Fitting a nanobody to a putative quinol monooxygenase

How can a binder cover a greasy surface while also satisfying the charges around it? This site on a putative quinol monooxygenase from Pseudomonadota poses that problem: it is largely helical, with hydrophobic side chains lying among aspartates and arginines. Every structure and binding outcome here is inferred by computation, not observed.

Target sequence: MSETALTALGVVRAKPGQERELGRRMAALLDPTRAEPGCIAYDLFQSTEDPAVWVLLERWRSAADLDAHVVTDHFAGFLARSDEVLDRPPDNFRLRRWPPDDLRVVS

Starting nanobody: QVQLQESGGGLVQAGGSLRLSCAASGSVSRSDRMGWYRQAPGKQREFVAISIALFNWDAGSVKGRFTISRDNAKNTVYLQMNSLEPEDTAVYYCNVKKGSDEYWGQGTQVTVSA

Backbone model:
């Protein structure tokens, strides 16, 4: 009956010299994305070991809500100029909790 | 001003494949969003896939079966549709978004028989 929440992970790599600029552009997505009805959490991280690497840890009410996010104006605006700062296509992962709720481990 | 022409629709048995094409006339760049939506009878139009710059995204309901691709030199976007199911039966619309302007094709019918 209820929709299953979705965890997503985005891994994005900046072009050399564009590390801070990528971070600034990604940070600008935080407030508009968090305001989306389906967004449970949307958190941006930078690797402490490689400043080119940025990670979004996301939680969405459903897979359909993640799809709705992808077509928003704020995300499209980020994508339209992303060639300026991205070294390669983003890696995106849809994740499930492990272990599943029905495979509970007794401590 | 952008005009869109879809092609490649038709009748196919469940489990089969089709490839849709959408050619854009007018000024479309790789930074403009091209994509696919579909509408089954009596239902709302549903997002299927988009391509913009380095980013391609297929909706969760079709992920793994449908793949969007794009040829910027030809201003053409494609939708490879594999493992088709009767529930995929719909009119498929090409869509281009340039800033605040949005353009739609006339649509192409895809019918998947059991």

Numbering runs sequentially along each chain, with no antibody scheme. Mutations are always in the nanobody, whose binding loops are CDR1, CDR2 and CDR3. Each design is built on and compared with the template, the best design so far.

Problem. Determine whether predicted binding rises after p.Phe55Ile and p.Asp58Glu, both in CDR2.

Solution. No, it falls. Phe55 rests against the target's helical Val70, Phe75 and Leu79. Isoleucine keeps only Leu79 of these and adds target Pro90, while binder Leu54 loses target Pro89. Glu58 preserves the backbone hydrogen bond to target Arg94, so reduced hydrophobic coverage is the likelier cause.

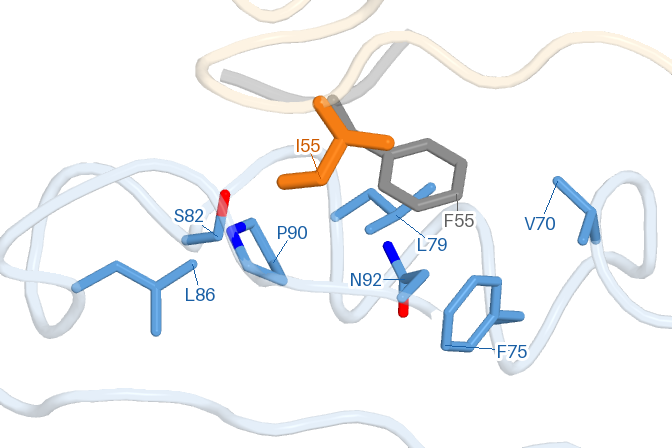
Close-up of p.Phe55Ile, with the old side chain gray, the new one orange, and target residues including Val70, Phe75 and Leu79 blue. In every panel, a dashed line is a polar contact in that particular model; the text counts only contacts that most of the models share.

Problem. What's the verdict on p.Arg33Gln in CDR1 with p.Ala53Gly in CDR2?

Solution. Unfavourable, with much weaker predicted binding. Arg33 hydrogen-bonds to the backbone of target Val71, whereas the shorter, neutral glutamine only grazes target Ala76. Ala53 brushes target Leu79, Ser82 and Asp83; glycine brushes just Leu79 and may loosen the loop. Binder Leu54 again loses Pro89. Either mutation could be responsible.

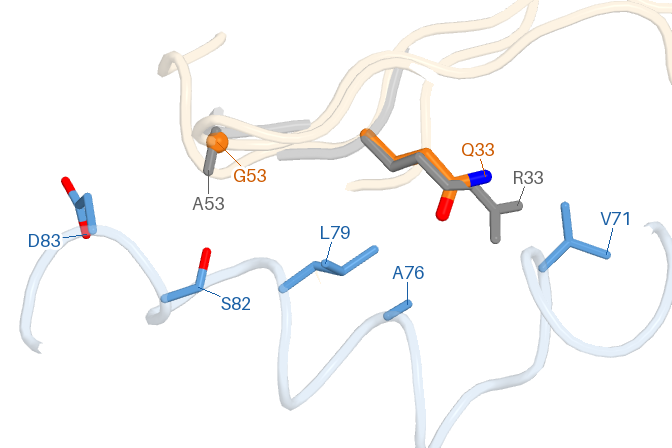
p.Arg33Gln and p.Ala53Gly, with target Val71, Ala76, Leu79, Ser82 and Asp83.

Problem. Is the variant with p.Ile50Val and p.Leu54Tyr, both in CDR2, expected to be a poorer binder than the template?

Solution. No, a roughly equivalent one. Ile50 covers target Val70 and Val71, and the smaller valine reaches only Val71. Leu54 lies against target loop residues Arg88 and Pro89, while tyrosine merely skims Pro89. Binder Ile52 trades target Ala80 for Ala76, and binder Phe55 gains Pro90, which may offset the losses.

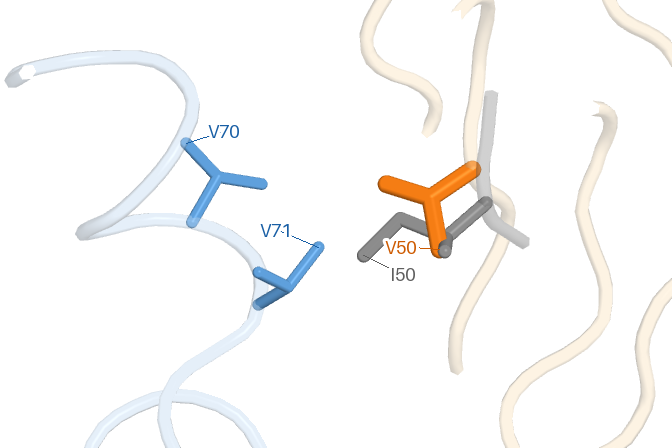
p.Ile50Val beside target Val70 and Val71.

Problem. Is the variant with p.Arg30Lys in CDR1 and p.Phe55Thr predicted to be the better binder?

Solution. No, predicted worse. Lysine maintains arginine's salt bridge to target Asp83, and binder Ser31 gains a hydrogen bond to the backbone of target Ala80. But small, polar threonine holds only Leu79, leaving Val70 and Phe75. Losing the ring probably explains the decline.

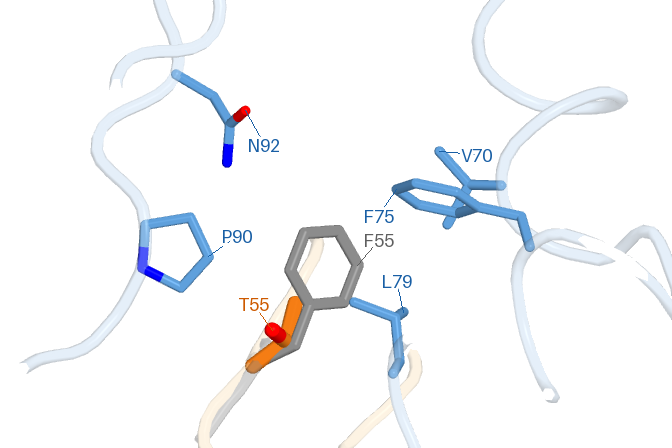
p.Phe55Thr with target Val70, Phe75, Leu79, Pro90 and Asn92.

Problem. Determine whether predicted binding rises after p.Lys97Arg in CDR3.

Solution. No, it stays about flat. Both side chains form a salt bridge with target Asp73, suggesting that either long cation serves. The template keeps lysine.

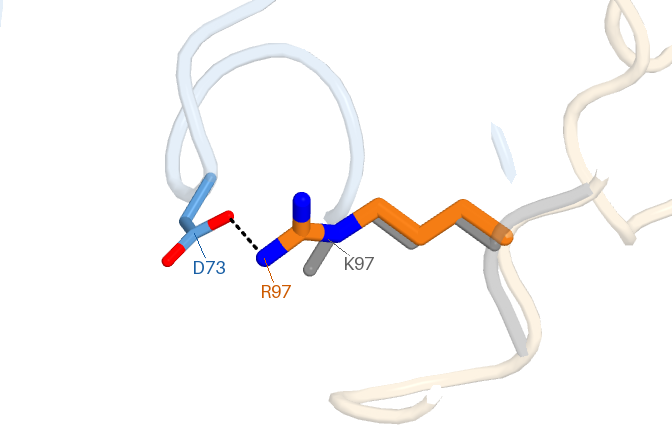
p.Lys97Arg beside target Asp73.

Problem. What's the verdict on p.Phe55Tyr?

Solution. Unfavourable, with weaker predicted binding. Tyrosine retains target Val70, Phe75 and Leu79 and adds Pro90, so the contacts alone do not explain this. One possibility is that its hydroxyl gives up water in a greasy spot without finding a partner.

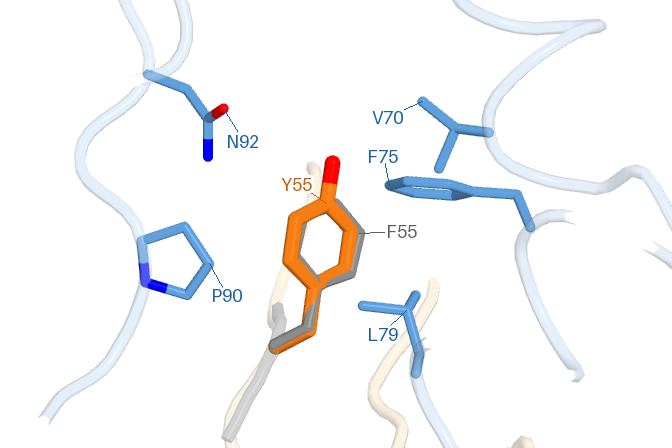
p.Phe55Tyr among target Val70, Phe75, Leu79, Pro90 and Asn92.

Problem. Is the variant with p.Arg30Glu and, in CDR2, p.Ala59Leu expected to be a poorer binder than the template?

Solution. Yes, far poorer. The salt bridge to target Asp83 gives way to two negative charges close together. Ala59 only brushes target Asp67 and Arg94, whereas leucine settles against Asp67, and binder Phe55 gains Pro90. Repulsion is the natural suspect, although leucine's own effect is not isolated.

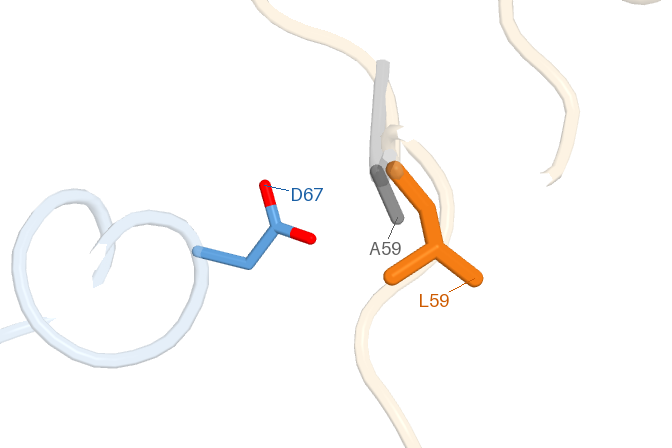
p.Ala59Leu beside target Asp67.

Problem. Is the variant with p.Arg33Glu and, in CDR2, p.Trp57Phe predicted to be the better binder?

Solution. No, predicted much worse. Glu33 finds no lasting partner. Trp57 lies against target Leu66, Val70 and Asn92 and hydrogen-bonds to Asp67. Phenylalanine lacks that donor and shifts onto Val70, Phe75 and Leu79, while binder Phe55 leaves Val70 and Phe75 for Leu86 and Pro90. Binder Ser31 loses target Ala80, and binder Phe47 gains Val70. Both the charge reversal and the rearranged core may contribute.

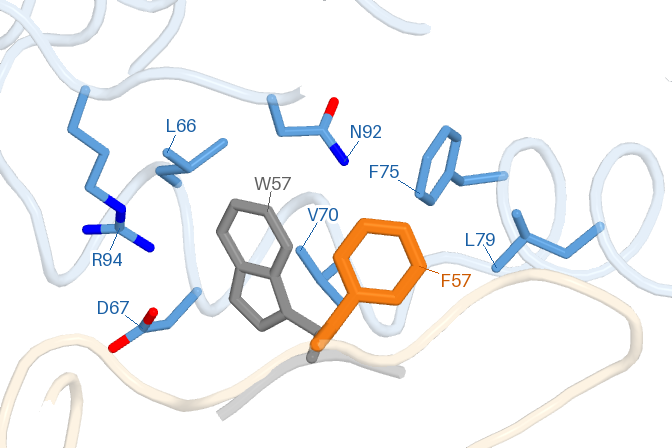
p.Trp57Phe with target residues including Leu66, Asp67, Val70, Phe75 and Asn92.

Problem. Determine whether predicted binding rises after p.Ile52Phe and p.Asn56Thr, both in CDR2.

Solution. No, it falls steeply. Ile52 fits against target Leu79 and Ala80, while phenylalanine meets Ala76 and Leu79. Neither residue at binder position 56 contacts the target steadily. The ring may be too bulky against the helix, or threonine may alter the loop's shape; the contacts do not settle it.

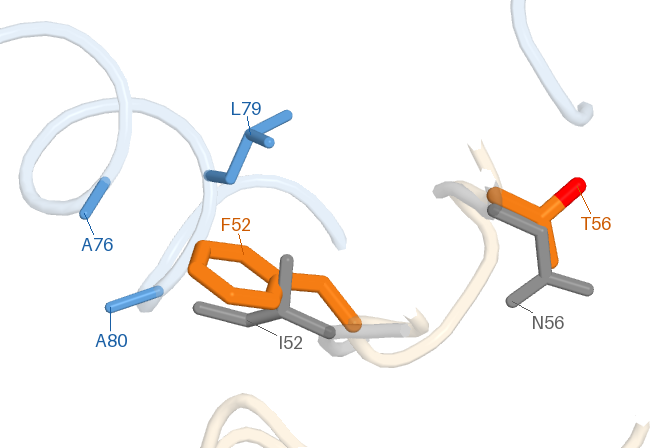
p.Ile52Phe and p.Asn56Thr, with target Ala76, Leu79 and Ala80.

Problem. What's the verdict on p.Arg33Met with p.Ile50Tyr?

Solution. Unfavourable, with far weaker predicted binding. Methionine loses arginine's charge and hydrogen bond, only skimming target Val71 and Ala76. Tyr50 keeps Val70 and Val71, reaches Leu79 and hydrogen-bonds to the Val70 backbone. Binder Phe55 gains Pro90 as binder Leu54 loses Pro89. The new contacts do not rescue the pair, perhaps because the ring crowds its neighbours.

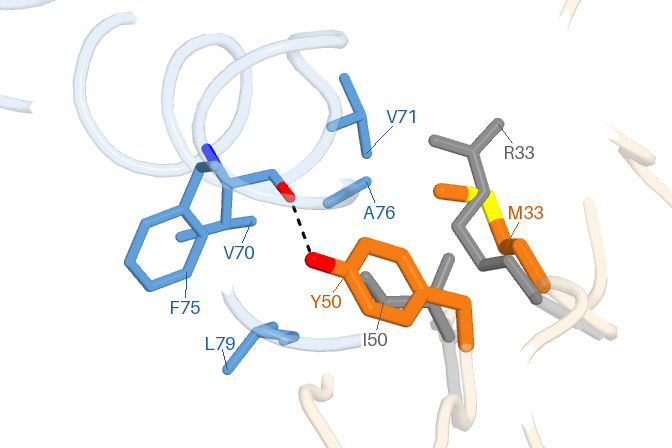
p.Ile50Tyr and p.Arg33Met, with target Val70, Val71, Phe75, Ala76 and Leu79.

Problem. Is the p.Ser31Asn variant, altered in CDR1, expected to be a poorer binder than the template?

Solution. No, it is predicted to be a better binder, and it becomes the template. Serine and asparagine both rest against target Ala80, so no new contact explains the gain. The larger polar side chain may simply fit this spot more closely.

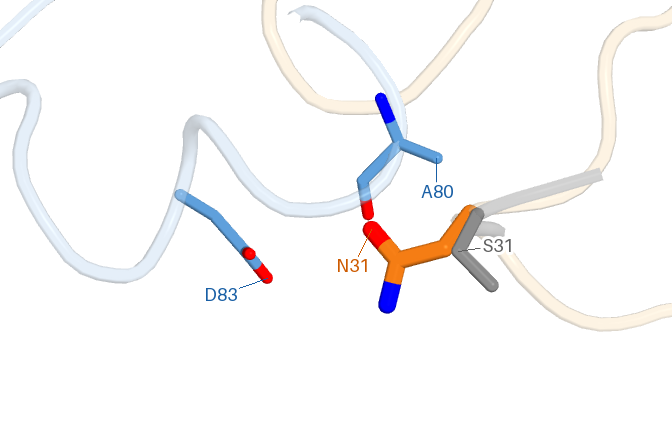
p.Ser31Asn near target Ala80 and Asp83.

Problem. Is the p.Asn31Lys variant predicted to be the better binder here?

Solution. No, predicted comparable, so Asn31 stays. Lysine keeps the Ala80 contact and adds a salt bridge to target Glu84. Such a pair may barely repay the cost of shedding water and restraining a flexible side chain.

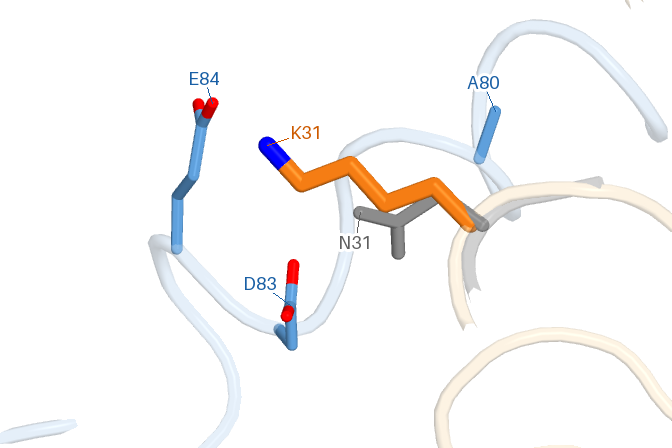
p.Asn31Lys near target Ala80, Asp83 and Glu84.

Problem. Determine whether predicted binding rises after p.Arg33Tyr and p.Ile50Phe.

Solution. No, it drops sharply. Tyr33 has no stable target contact in place of arginine's hydrogen bond. Phe50 adds target Leu79 to Val70 and Val71, but binder Phe55 loses Val70 and binder Lys97 loses its salt bridge to Asp73. The new rings seem to disturb neighbouring interactions, though their shares cannot be separated.

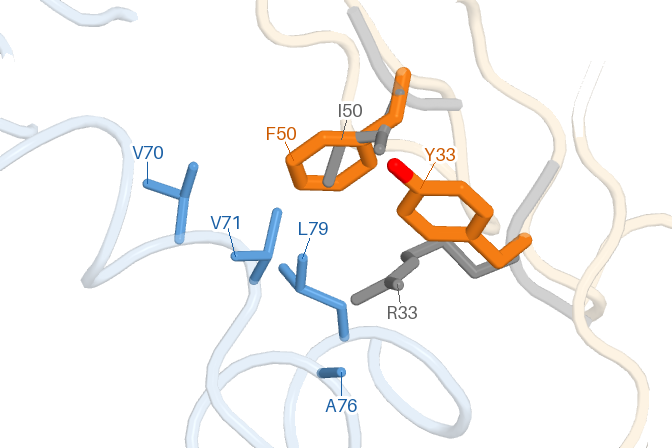
p.Ile50Phe and p.Arg33Tyr, with target Val70, Val71, Ala76 and Leu79.

Problem. What's the verdict on p.Ile50Arg with p.Phe55His?

Solution. Unfavourable, with much weaker predicted binding. The modelled complex is too uncertain to assign new contacts. Ile50 and Phe55 together cover target Val70, Val71, Phe75 and Leu79, and a charge and a polar ring are plausibly poor partners for that oily surface.

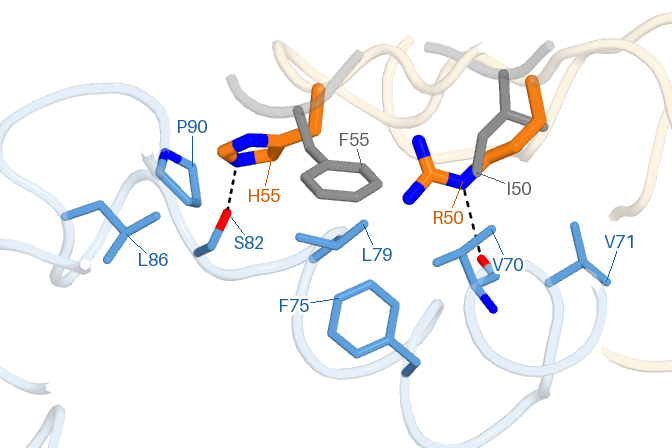
p.Phe55His and p.Ile50Arg, with target residues including Val70, Val71, Phe75 and Leu79.

Problem. Is the p.Arg33Phe variant expected to be a poorer binder than the template?

Solution. Yes, a poorer binder. Phenylalanine leans on target Ala76 but cannot hydrogen-bond to the Val71 backbone. This lone mutation shows a preference for arginine here. Every replacement tried removes the positive charge, which may matter on a face bearing several aspartates.

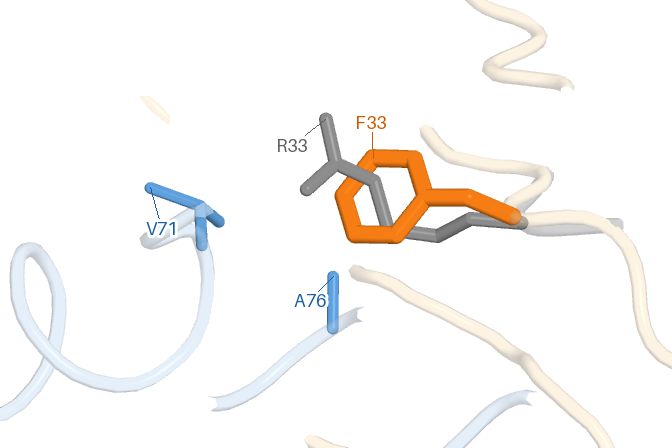
p.Arg33Phe near target Val71 and Ala76.

Problem. Is the variant with p.Leu54Val and p.Asp58Glu predicted to be the better binder?

Solution. No, predicted comparable, and the template stands. Leu54 touches target Arg88 in this template, while valine touches Pro89 instead. Glu58 retains the bond to target Arg94, as expected of an interaction made through the backbone. Both positions appear fairly tolerant.

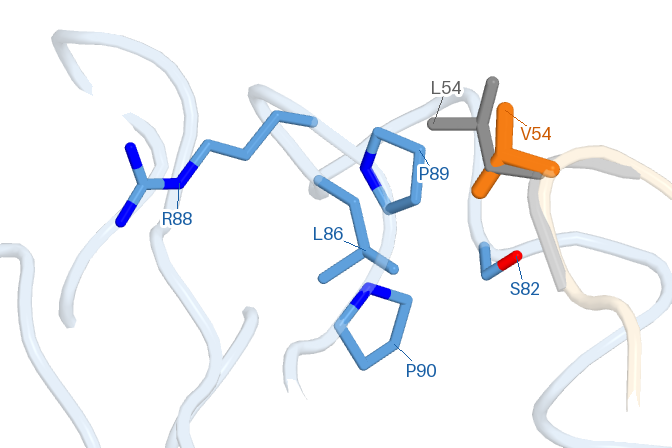
p.Leu54Val with target Ser82, Leu86, Arg88, Pro89 and Pro90.

Problem. Determine whether predicted binding rises after p.Asp58Glu and p.Ala59Ile.

Solution. Yes, it rises, and both mutations enter the template. Glu58 keeps the backbone bond to target Arg94, and isoleucine turns alanine's glancing touch into close contact with target Asp67. Glu58 brought no gain in its earlier pairings, which points to Ile59 without isolating it. Leucine made a similar contact, but its design carried the repulsive Glu30. Binder Arg33 now loses its hydrogen bond to target Val71, so that bond alone is unlikely to explain arginine's value.

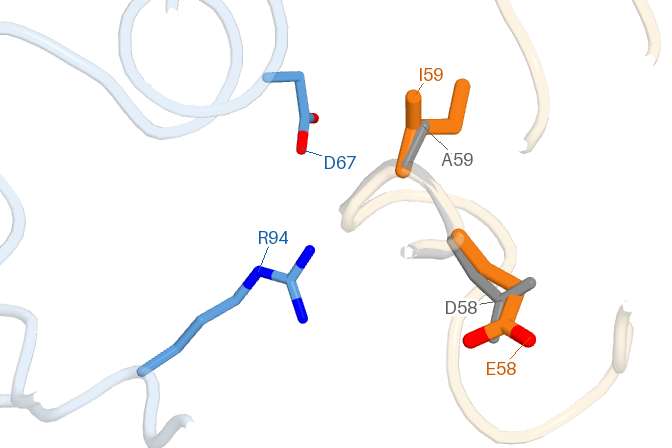
p.Asp58Glu and p.Ala59Ile, with target Asp67 and Arg94.

The best design overall carries p.Ser31Asn, p.Asp58Glu and p.Ala59Ile. It is predicted to bind far better than the starting nanobody, with a confidently modelled interface.

Final nanobody: QVQLQESGGGLVQAGGSLRLSCAASGSVSRNDRMGWYRQAPGKQREFVAISIALFNWEIGSVKGRFTISRDNAKNTVYLQMNSLEPEDTAVYYCNVKKGSDEYWGQGTQVTVSA

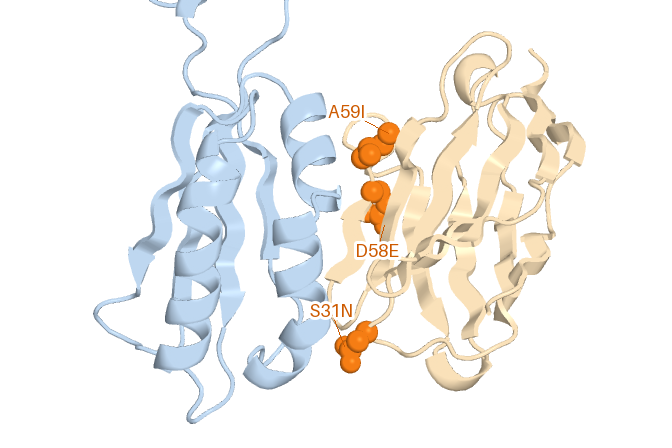
The whole final complex, with the target pale blue, the binder pale orange and the side chains that differ from the start as orange spheres.

What, then, does this target want? The predictions favour a hydrophobic CDR2 core: aliphatic side chains at binder positions 50 and 52 over target Val70, Val71, Leu79 and Ala80, and phenylalanine at 55 against Val70, Phe75 and Leu79. Binder Trp57 adds both a broad ring and a hydrogen bond to target Asp67. That aspartate also meets binder Ile59 and the framework's Phe47 and Gly60, the last through a backbone hydrogen bond.

Around the core, the predictions favour cations at binder positions 30 and 97, facing target Asp83 and Asp73, along with arginine at 33, asparagine or lysine at 31, and the Glu58 and Ile59 pair. Position 54 appears flexible. They disfavour smaller or more polar residues at 55 and replacement of Arg33. On the less certain evidence of paired mutations, they also argue against an acid at 30, rings at 50 or 52, a charge at 50, and losing Trp57.